User: What surface does this nanobody cover on its target, a DUF427 domain-containing protein?

Target: MVTVSVKDTILAQSDKPVKLESSDYFPPESVNKDAFFESPTTYTCPWKGHATYYSANVNGATLPDVAWAYLQPKPAAAQIAGHFAFDKARHLYVSGVHYI

Starting nanobody: EVQLVESGGGVVQPGGSLRLSCAASGFDFSNYTMYWYRQAAGIERELIAAIDTEGDTWYVDSVKGRFTISRDNSENTMYLQMNSLRAEDTGLYYCARLVVRRRSGRRLVAMYISWGQGTLVTVSS

In silico complex, binder last:
């Protein structure tokens, strides 16, 4: 079980996140969707496609650009469609002994 | 409302072929990447193929070279041609797309994989 949280608020939790390029990608059903809103920040990966960035509201605080997802990835990244990855440089707790 | 209806499943011998269809309605089919998943008894659904809006494709290694995904945007239909079928290909086959719903202010309301009812493929040994 891999869990991403801020203080006591779980942002995502999954037994089997998809590991890709040093990031854990959480299935869309495993994400606490109520916490997130889309950001105008974008990035286009040459082989994964267009990344949508998300900010989160947690206990009244805004965490800008804390996560990203590929909503319609290029076919080589089909396995992470709609999966959320989290910016490791943010103040997030990541727990789970066997998340790799 | 998004609706996906799979058909074309059946019982085949090993080495045989089947062609599955996915009839789509309730959305602008040509603007969405479409997926095939399968589920064998007792395991989670597995993504096996994808086709984007420009017709570029991806396959999981276990079906690459045997299965071909295609789409006909004029008929709002996606296909999966399955050749050289093996016993391990037995399972329910689902077509799917990602659904994302937003509220004004870009707040995320829902995000999930939408599936059809599935069509059963049985490869008898």
């Amino acid at each position: 079980m891999v869990t991403v949280s801020v203080k006591d608020t779980i942002l995502a939790q999954s037994d089997k996140p998809v590991k890709l390029e040093s990031s854990d990608y959480f299935p869309p059903e495993s994400v606490n969707k109520d916490a997130f809103f889309e950001s105008p920040t974008t990035y286009t990966c040459p082989w994964k496609g267009h990344a949508t960035y998300y900010s989160a509201n947690v206990n009244g605080a805004t965490l800008p650009d804390v996560a990203w997802a590929y909503l319609q990835p290029k076919p080589a990244a089909a396995q992470i469609a709609g999966h959320f990855a989290f910016d490791k440089a943010r103040h997030l707790y990541v727990s789970g002994v066997h998340y790799i | 409302e998004v609706q996906l209806v799979e058909s074309g499943g059946g019982v085949v011998q090993p080495g045989g072929s089947l062609r599955l269809s996915c009839a789509a309605s309730g959305f602008d089919f040509s603007n969405y990447t479409m997926y095939w998943y399968r589920q064998a008894a007792g395991i989670e659904r597995e993504l096996i193929a994808a086709i984007d809006t420009e017709g570029d494709t991806w396959y999981v290694d276990s079906v690459k070279g045997r299965f071909t995904i295609s789409r006909d945007n004029s008929e709002n239909t996606m296909y999966l041609q399955m050749n050289s079928l093996r016993a391990e290909d037995t399972g329910l086959y689902y077509c799917a797309r990602l659904v994302v719903r937003r509220r004004s202010g870009r707040r995320l309301v829902a995000m999930y994989i939408s599936w059809g009812q599935g069509t059963l493929v049985t490869v008898s040994s």

Reply: It covers a target loop from Leu71 to Gly82, helical residues including Pro28 and Lys33, and strand residues including Phe36, Glu38 and Phe84. Numbering is sequential along each chain, not by an antibody scheme. Every structure and binding effect described here is computed rather than measured. Each trial makes swaps in the parent sequence, meaning the best design so far.

User: What happens with Y35W and V100F?

Reply: Binder Tyr35 rests on target Ala78 and Ala81, and binder Val100 on target Leu71. The variant is predicted to bind far worse, with no reliable pose. Either larger side chain might crowd the interface.

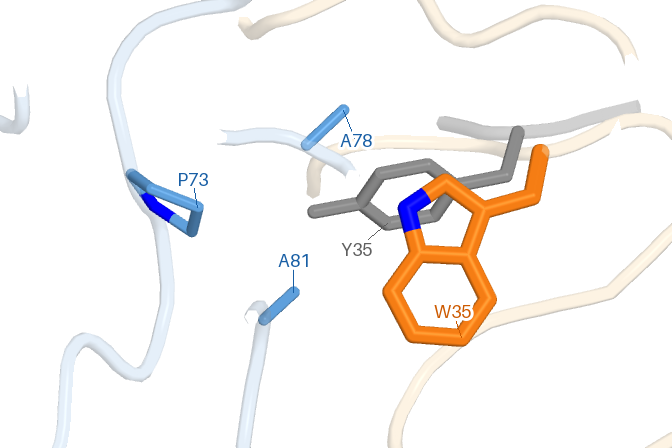
Y35W is shown near target Pro73, Ala78 and Ala81, with the old side chain gray, the new one orange and target residues blue. These views use one predicted model apiece and draw its polar contacts as dashes; the discussion ignores those that don't recur across predictions.

User: And T33N, in CDR1?

Reply: Binder Thr33 makes a backbone hydrogen bond to target Gln72. The swap is expected to enhance affinity greatly and enters the parent sequence. Asn33 keeps that bond, packs against Gln72 and hydrogen-bonds to the backbone of target Pro73. Its amide probably reaches a partner that threonine cannot.

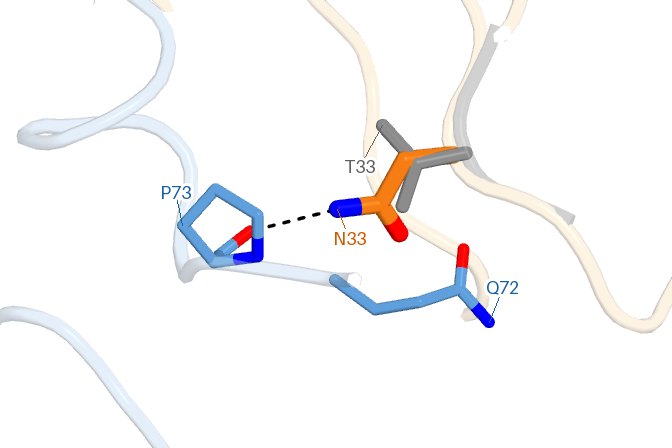
T33N is shown with target Gln72 and Pro73.

User: What about V100L, in CDR3?

Reply: Binder Val100 touches target Leu71. This trial scores below the parent sequence, so valine stays. Leucine still meets Leu71, but binder Leu108 loses target Phe84 and binder Met111 loses target Gly82. Extra bulk may displace the loop.

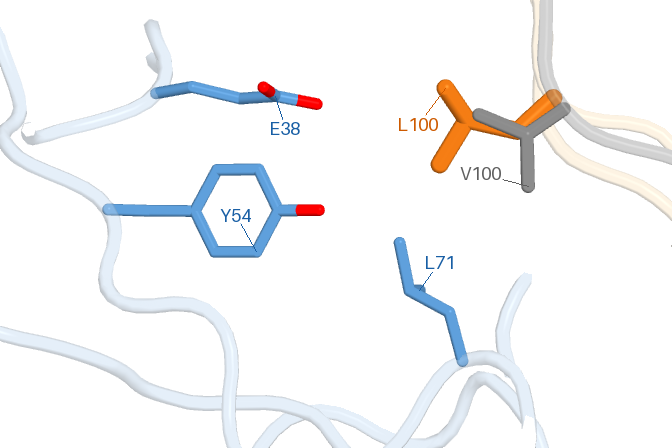
V100L appears beside target Glu38, Tyr54 and Leu71.

User: How do R107W and Y112H fare?

Reply: Binder Arg107 only grazes target Asp34, Phe36 and Phe37, as binder Tyr112 does target Glu29. The predicted effect is strongly negative, and no dependable pose emerges. Such light contacts do not explain the drop.

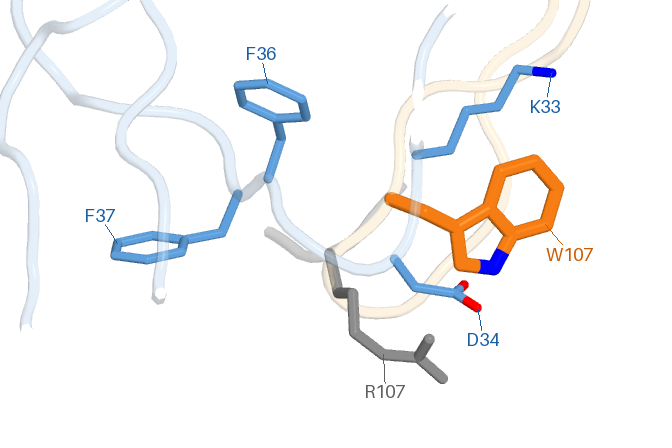
R107W is drawn with target Lys33, Asp34, Phe36 and Phe37.

User: What about R101T with M111L?

Reply: Binder Arg101 has no stable target contact, while binder Met111 lies against target Pro28, Lys33, Gly82 and Phe84. The pair is predicted to boost binding, and both swaps carry forward. Thr101 stays unengaged, and Leu111 meets target Pro28, Val31 and Phe84. Binder Arg106 gains a salt bridge to target Glu38, and binder Ile113 a backbone hydrogen bond to target Glu29. Branched leucine may suit this hydrophobic patch, though neither swap is tested alone.

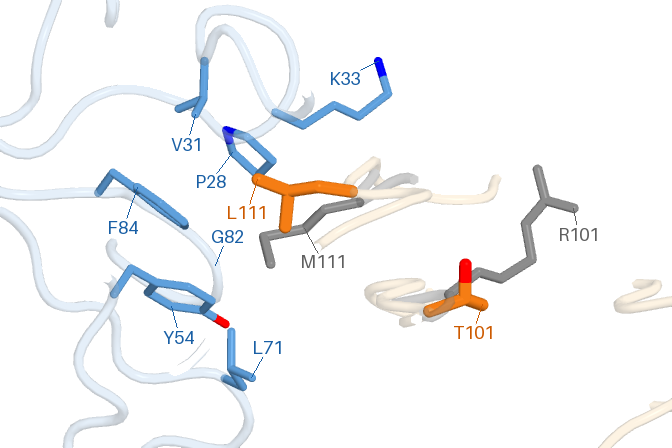
M111L and R101T are shown with target residues including Pro28, Val31 and Phe84.

User: And R102S with L108F?

Reply: Binder Arg102 forms a salt bridge with target Glu38. Binder Leu108 touches target Lys33, Phe36 and Tyr54, and pairs with the backbone of Phe36. The variant scores far below the parent sequence and cannot be placed with confidence. The lost charge pair, the added ring or both could be responsible.

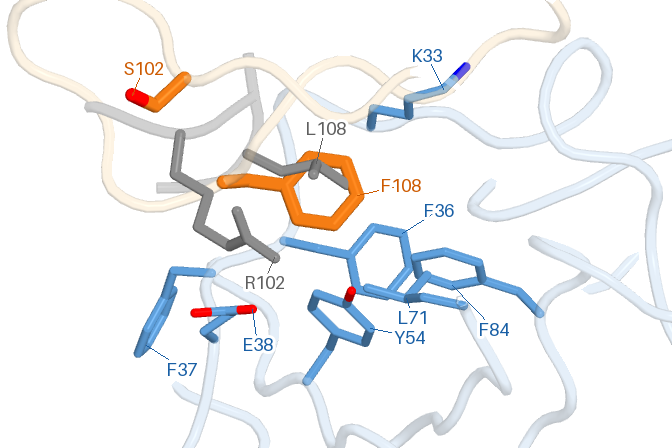
L108F and R102S appear with target residues including Lys33, Phe36, Glu38 and Tyr54.

User: What does D52R do in CDR2?

Reply: Binder Asp52 sits against target Pro75. The swap is expected to reduce affinity sharply. There is no trustworthy pose, but arginine's length or opposite charge may fit poorly beside this target loop.

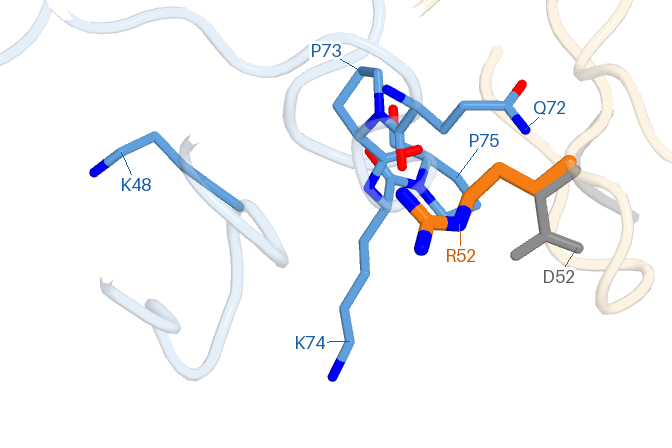
D52R, laid onto the earlier design's pose, is shown near target Lys48, Lys74 and Pro75.

User: How about Y35M and L111Y?

Reply: Binder Tyr35 covers target Ala78 and Ala81, and binder Leu111 covers target Pro28, Val31 and Phe84. Together the swaps are predicted to diminish binding. Met35 hardly reaches the alanines, while Tyr111 packs broadly and hydrogen-bonds to the backbone of target Gly82. Binder Arg106 loses its salt bridge and binder Leu108 its backbone pairing, so the losses may outweigh the new bond.

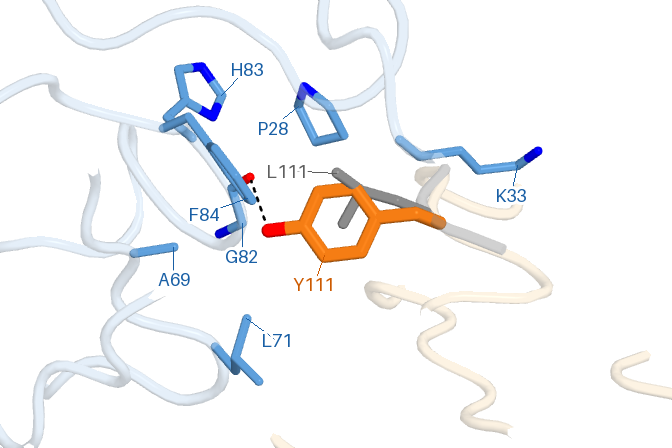
L111Y is drawn among target residues including Pro28, Gly82 and Phe84.

User: What comes of R102Y with I113F?

Reply: Binder Arg102 pairs with target Glu38, while binder Ile113 touches target Pro28 and bonds to Glu29. This variant is predicted to bind better and becomes the parent sequence. Tyr102 packs against and hydrogen-bonds to target Glu38 and Tyr54. Phe113 spans target Pro28 and Ala81. The Glu29 bond and binder Leu108's contact with Tyr54 disappear. The rings plausibly cover more surface, but their contributions cannot be separated.

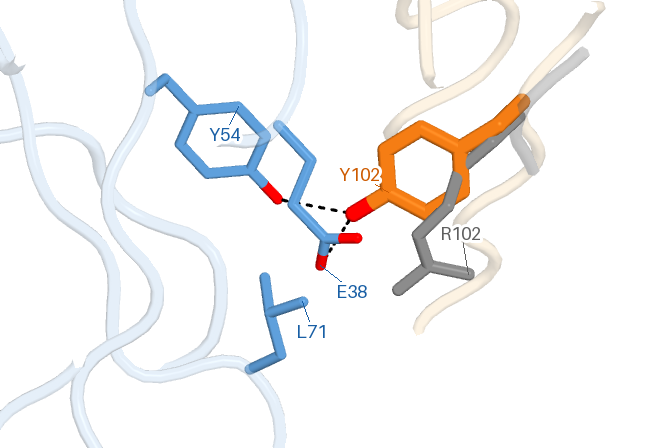
R102Y is shown with target Glu38, Tyr54 and Leu71.

User: And T101I with R106G?

Reply: Binder Thr101 makes no lasting contact, while binder Arg106 holds target Glu38 through packing, a salt bridge and a backbone-to-backbone hydrogen bond. Predicted binding is essentially unchanged, so the parent sequence stays. Ile101 remains unengaged, and Gly106 keeps the backbone bond, which needs no side chain. Binder Tyr102 loses its hydrogen bond to Glu38, and binder Leu111 its contact with target Val31.

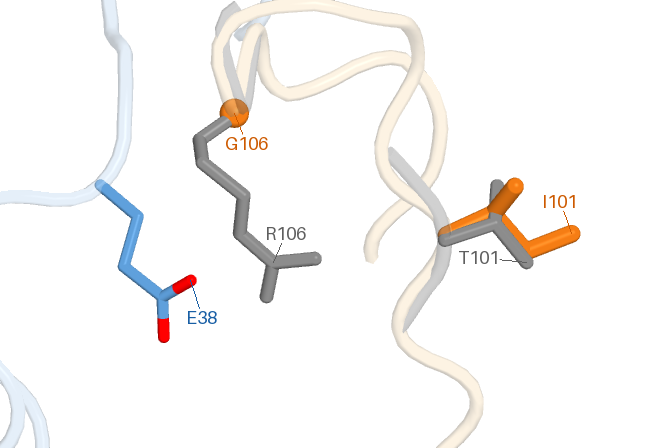
R106G and T101I appear with target Glu38.

User: What about L108F with L111V?

Reply: Binder Leu108 lies along target Lys33 and Phe36, and binder Leu111 against target Pro28, Val31, Lys33 and Phe84. The predicted effect is negative. Phe108 touches target Asp34 instead and loses the Phe36 backbone bond, while Val111 meets target Pro28, Leu71 and Phe84. Binder Arg106's salt bridge also goes. Both trials containing L108F suggest a poorly fitting ring, though neither isolates it.

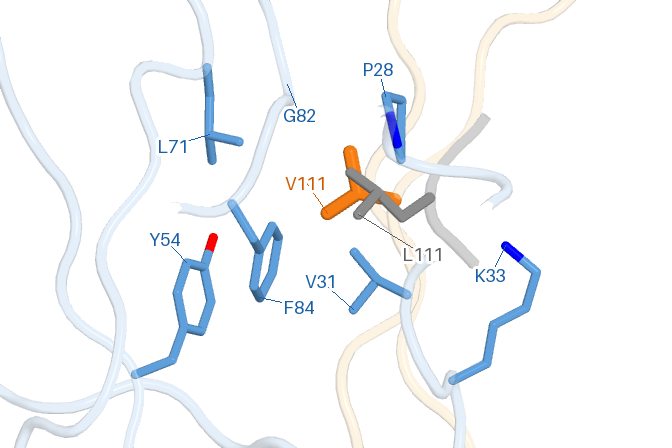
L111V is shown with target residues including Pro28, Leu71 and Phe84.

User: How does N31S with R106G compare?

Reply: Binder Asn31 makes a backbone hydrogen bond to target Gln72, and binder Arg106 engages target Glu38. The variant scores about level with the parent sequence and is not kept. Ser31 merely brushes Gln72. Gly106 retains the backbone pairing, while binder Tyr102 again loses its bond to Glu38. The lost contacts seem dispensable.

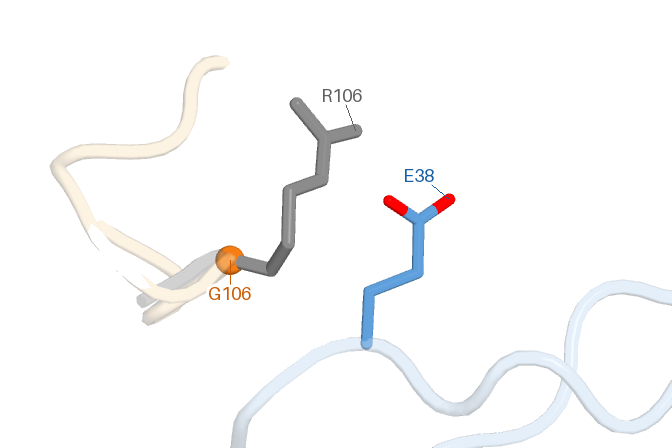
R106G is drawn beside target Glu38.

User: And D28T with R106G?

Reply: Binder Asp28 has no persistent target contact, while binder Arg106 holds target Glu38. Expected affinity is about the same, and the parent sequence stands. Thr28 is also unengaged, and the changes around Glu38 repeat. The backbone at binder position 106 probably matters more than its charge.

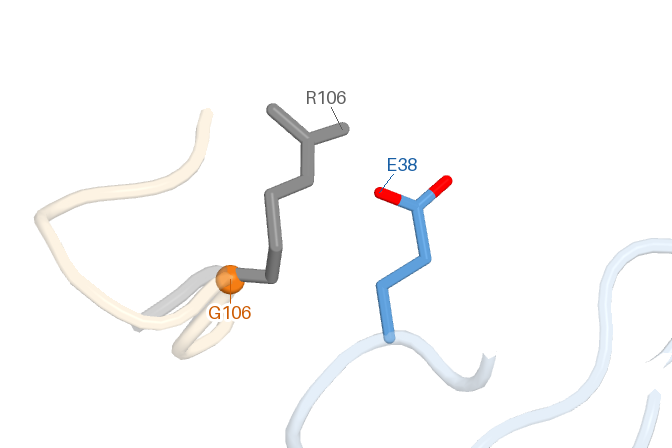
R106G is shown with target Glu38.

User: What does L111D do?

Reply: Binder Leu111 nestles among target Pro28, Val31, Lys33 and Phe84. The swap is predicted to diminish binding greatly. Asp111 makes no stable contact, and binder Phe113 loses target Ala81, although binder Arg107 and Leu108 gain contacts. Burying a carboxylate on this largely nonpolar patch is probably too costly.

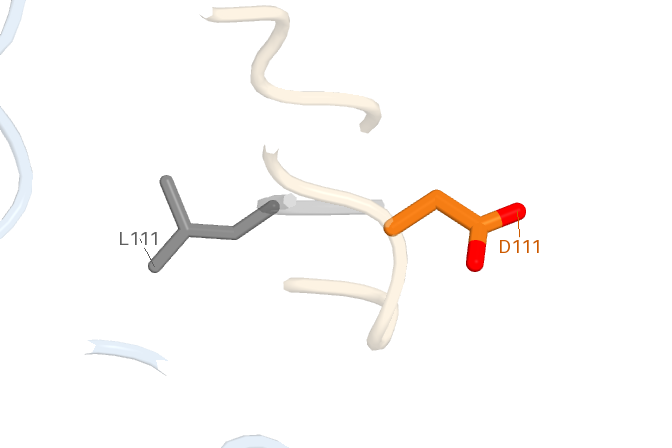
L111D is shown with the old binder laid onto the new pose and no target residue close enough to draw.

User: How about D56K and G105L?

Reply: Binder Asp56 rests on target Pro75, and binder Gly105 skims target Phe37. The predicted effect is neutral, and neither swap is kept. Lys56 and Leu105 make the same contacts, suggesting tolerant positions.

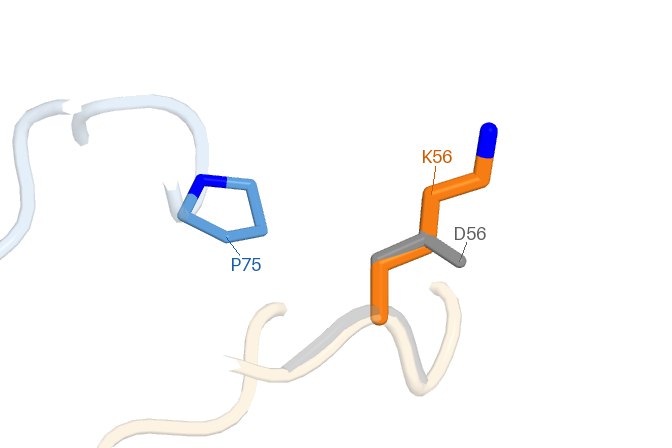
D56K appears beside target Pro75.

User: And N33I with L98M?

Reply: Binder Asn33 bonds to target Gln72 and Pro73, and binder Leu98 touches target Leu71 and Gly82. The pair is expected to reduce affinity. Ile33 keeps the backbone bond to Gln72 and packs against Gln72 and Pro73, but its side chain cannot hydrogen-bond. Met98 loses Leu71, while binder Leu111 and Phe113 lose target Val31 and Ala81, respectively. This fits a role for the amide, though either swap could contribute.

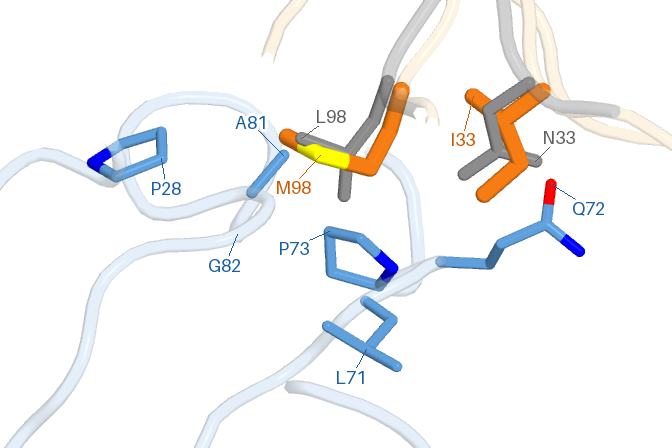
L98M and N33I are drawn with target residues including Leu71, Gln72, Pro73 and Gly82.

User: Which design comes out best overall?

Reply: The one carrying T33N, R101T, R102Y, M111L and I113F. It is predicted to bind far better than the start, with a confidently modelled interface.

Its sequence: EVQLVESGGGVVQPGGSLRLSCAASGFDFSNYNMYWYRQAAGIERELIAAIDTEGDTWYVDSVKGRFTISRDNSENTMYLQMNSLRAEDTGLYYCARLVVTYRSGRRLVALYFSWGQGTLVTVSS

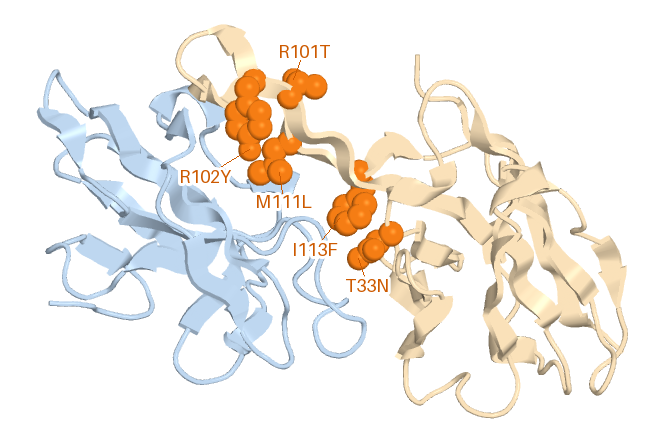
The whole final complex shows the target in pale blue and the binder in pale orange, with side chains that differ from the start as orange spheres.

User: So what does this target want from a binder?

Reply: Along the target loop, the predictions favor an amide at binder position 33 to reach the backbone of target Pro73. Binder Tyr35, Asp52, Trp58, Leu98 and a compact Val100 supply packing along the same loop.

On the patch around target Pro28 and Phe84, they favor a medium-sized hydrophobic residue such as binder Leu111. Binder Tyr102 and Phe113 are favored as a pair, with a hydrogen-bonding ring by target Glu38 and Tyr54 and a nonpolar one by target Pro28 and Ala81. Backbone pairing from binder positions 106 and 108 to target Glu38 and Phe36 also looks worth preserving.

Binder positions 28, 31, 56, 101, 105 and 106 appear to tolerate the side chains tried. The predictions argue against aspartate at 111, arginine at 52 and extra bulk at 100, and, less certainly, against phenylalanine at 108.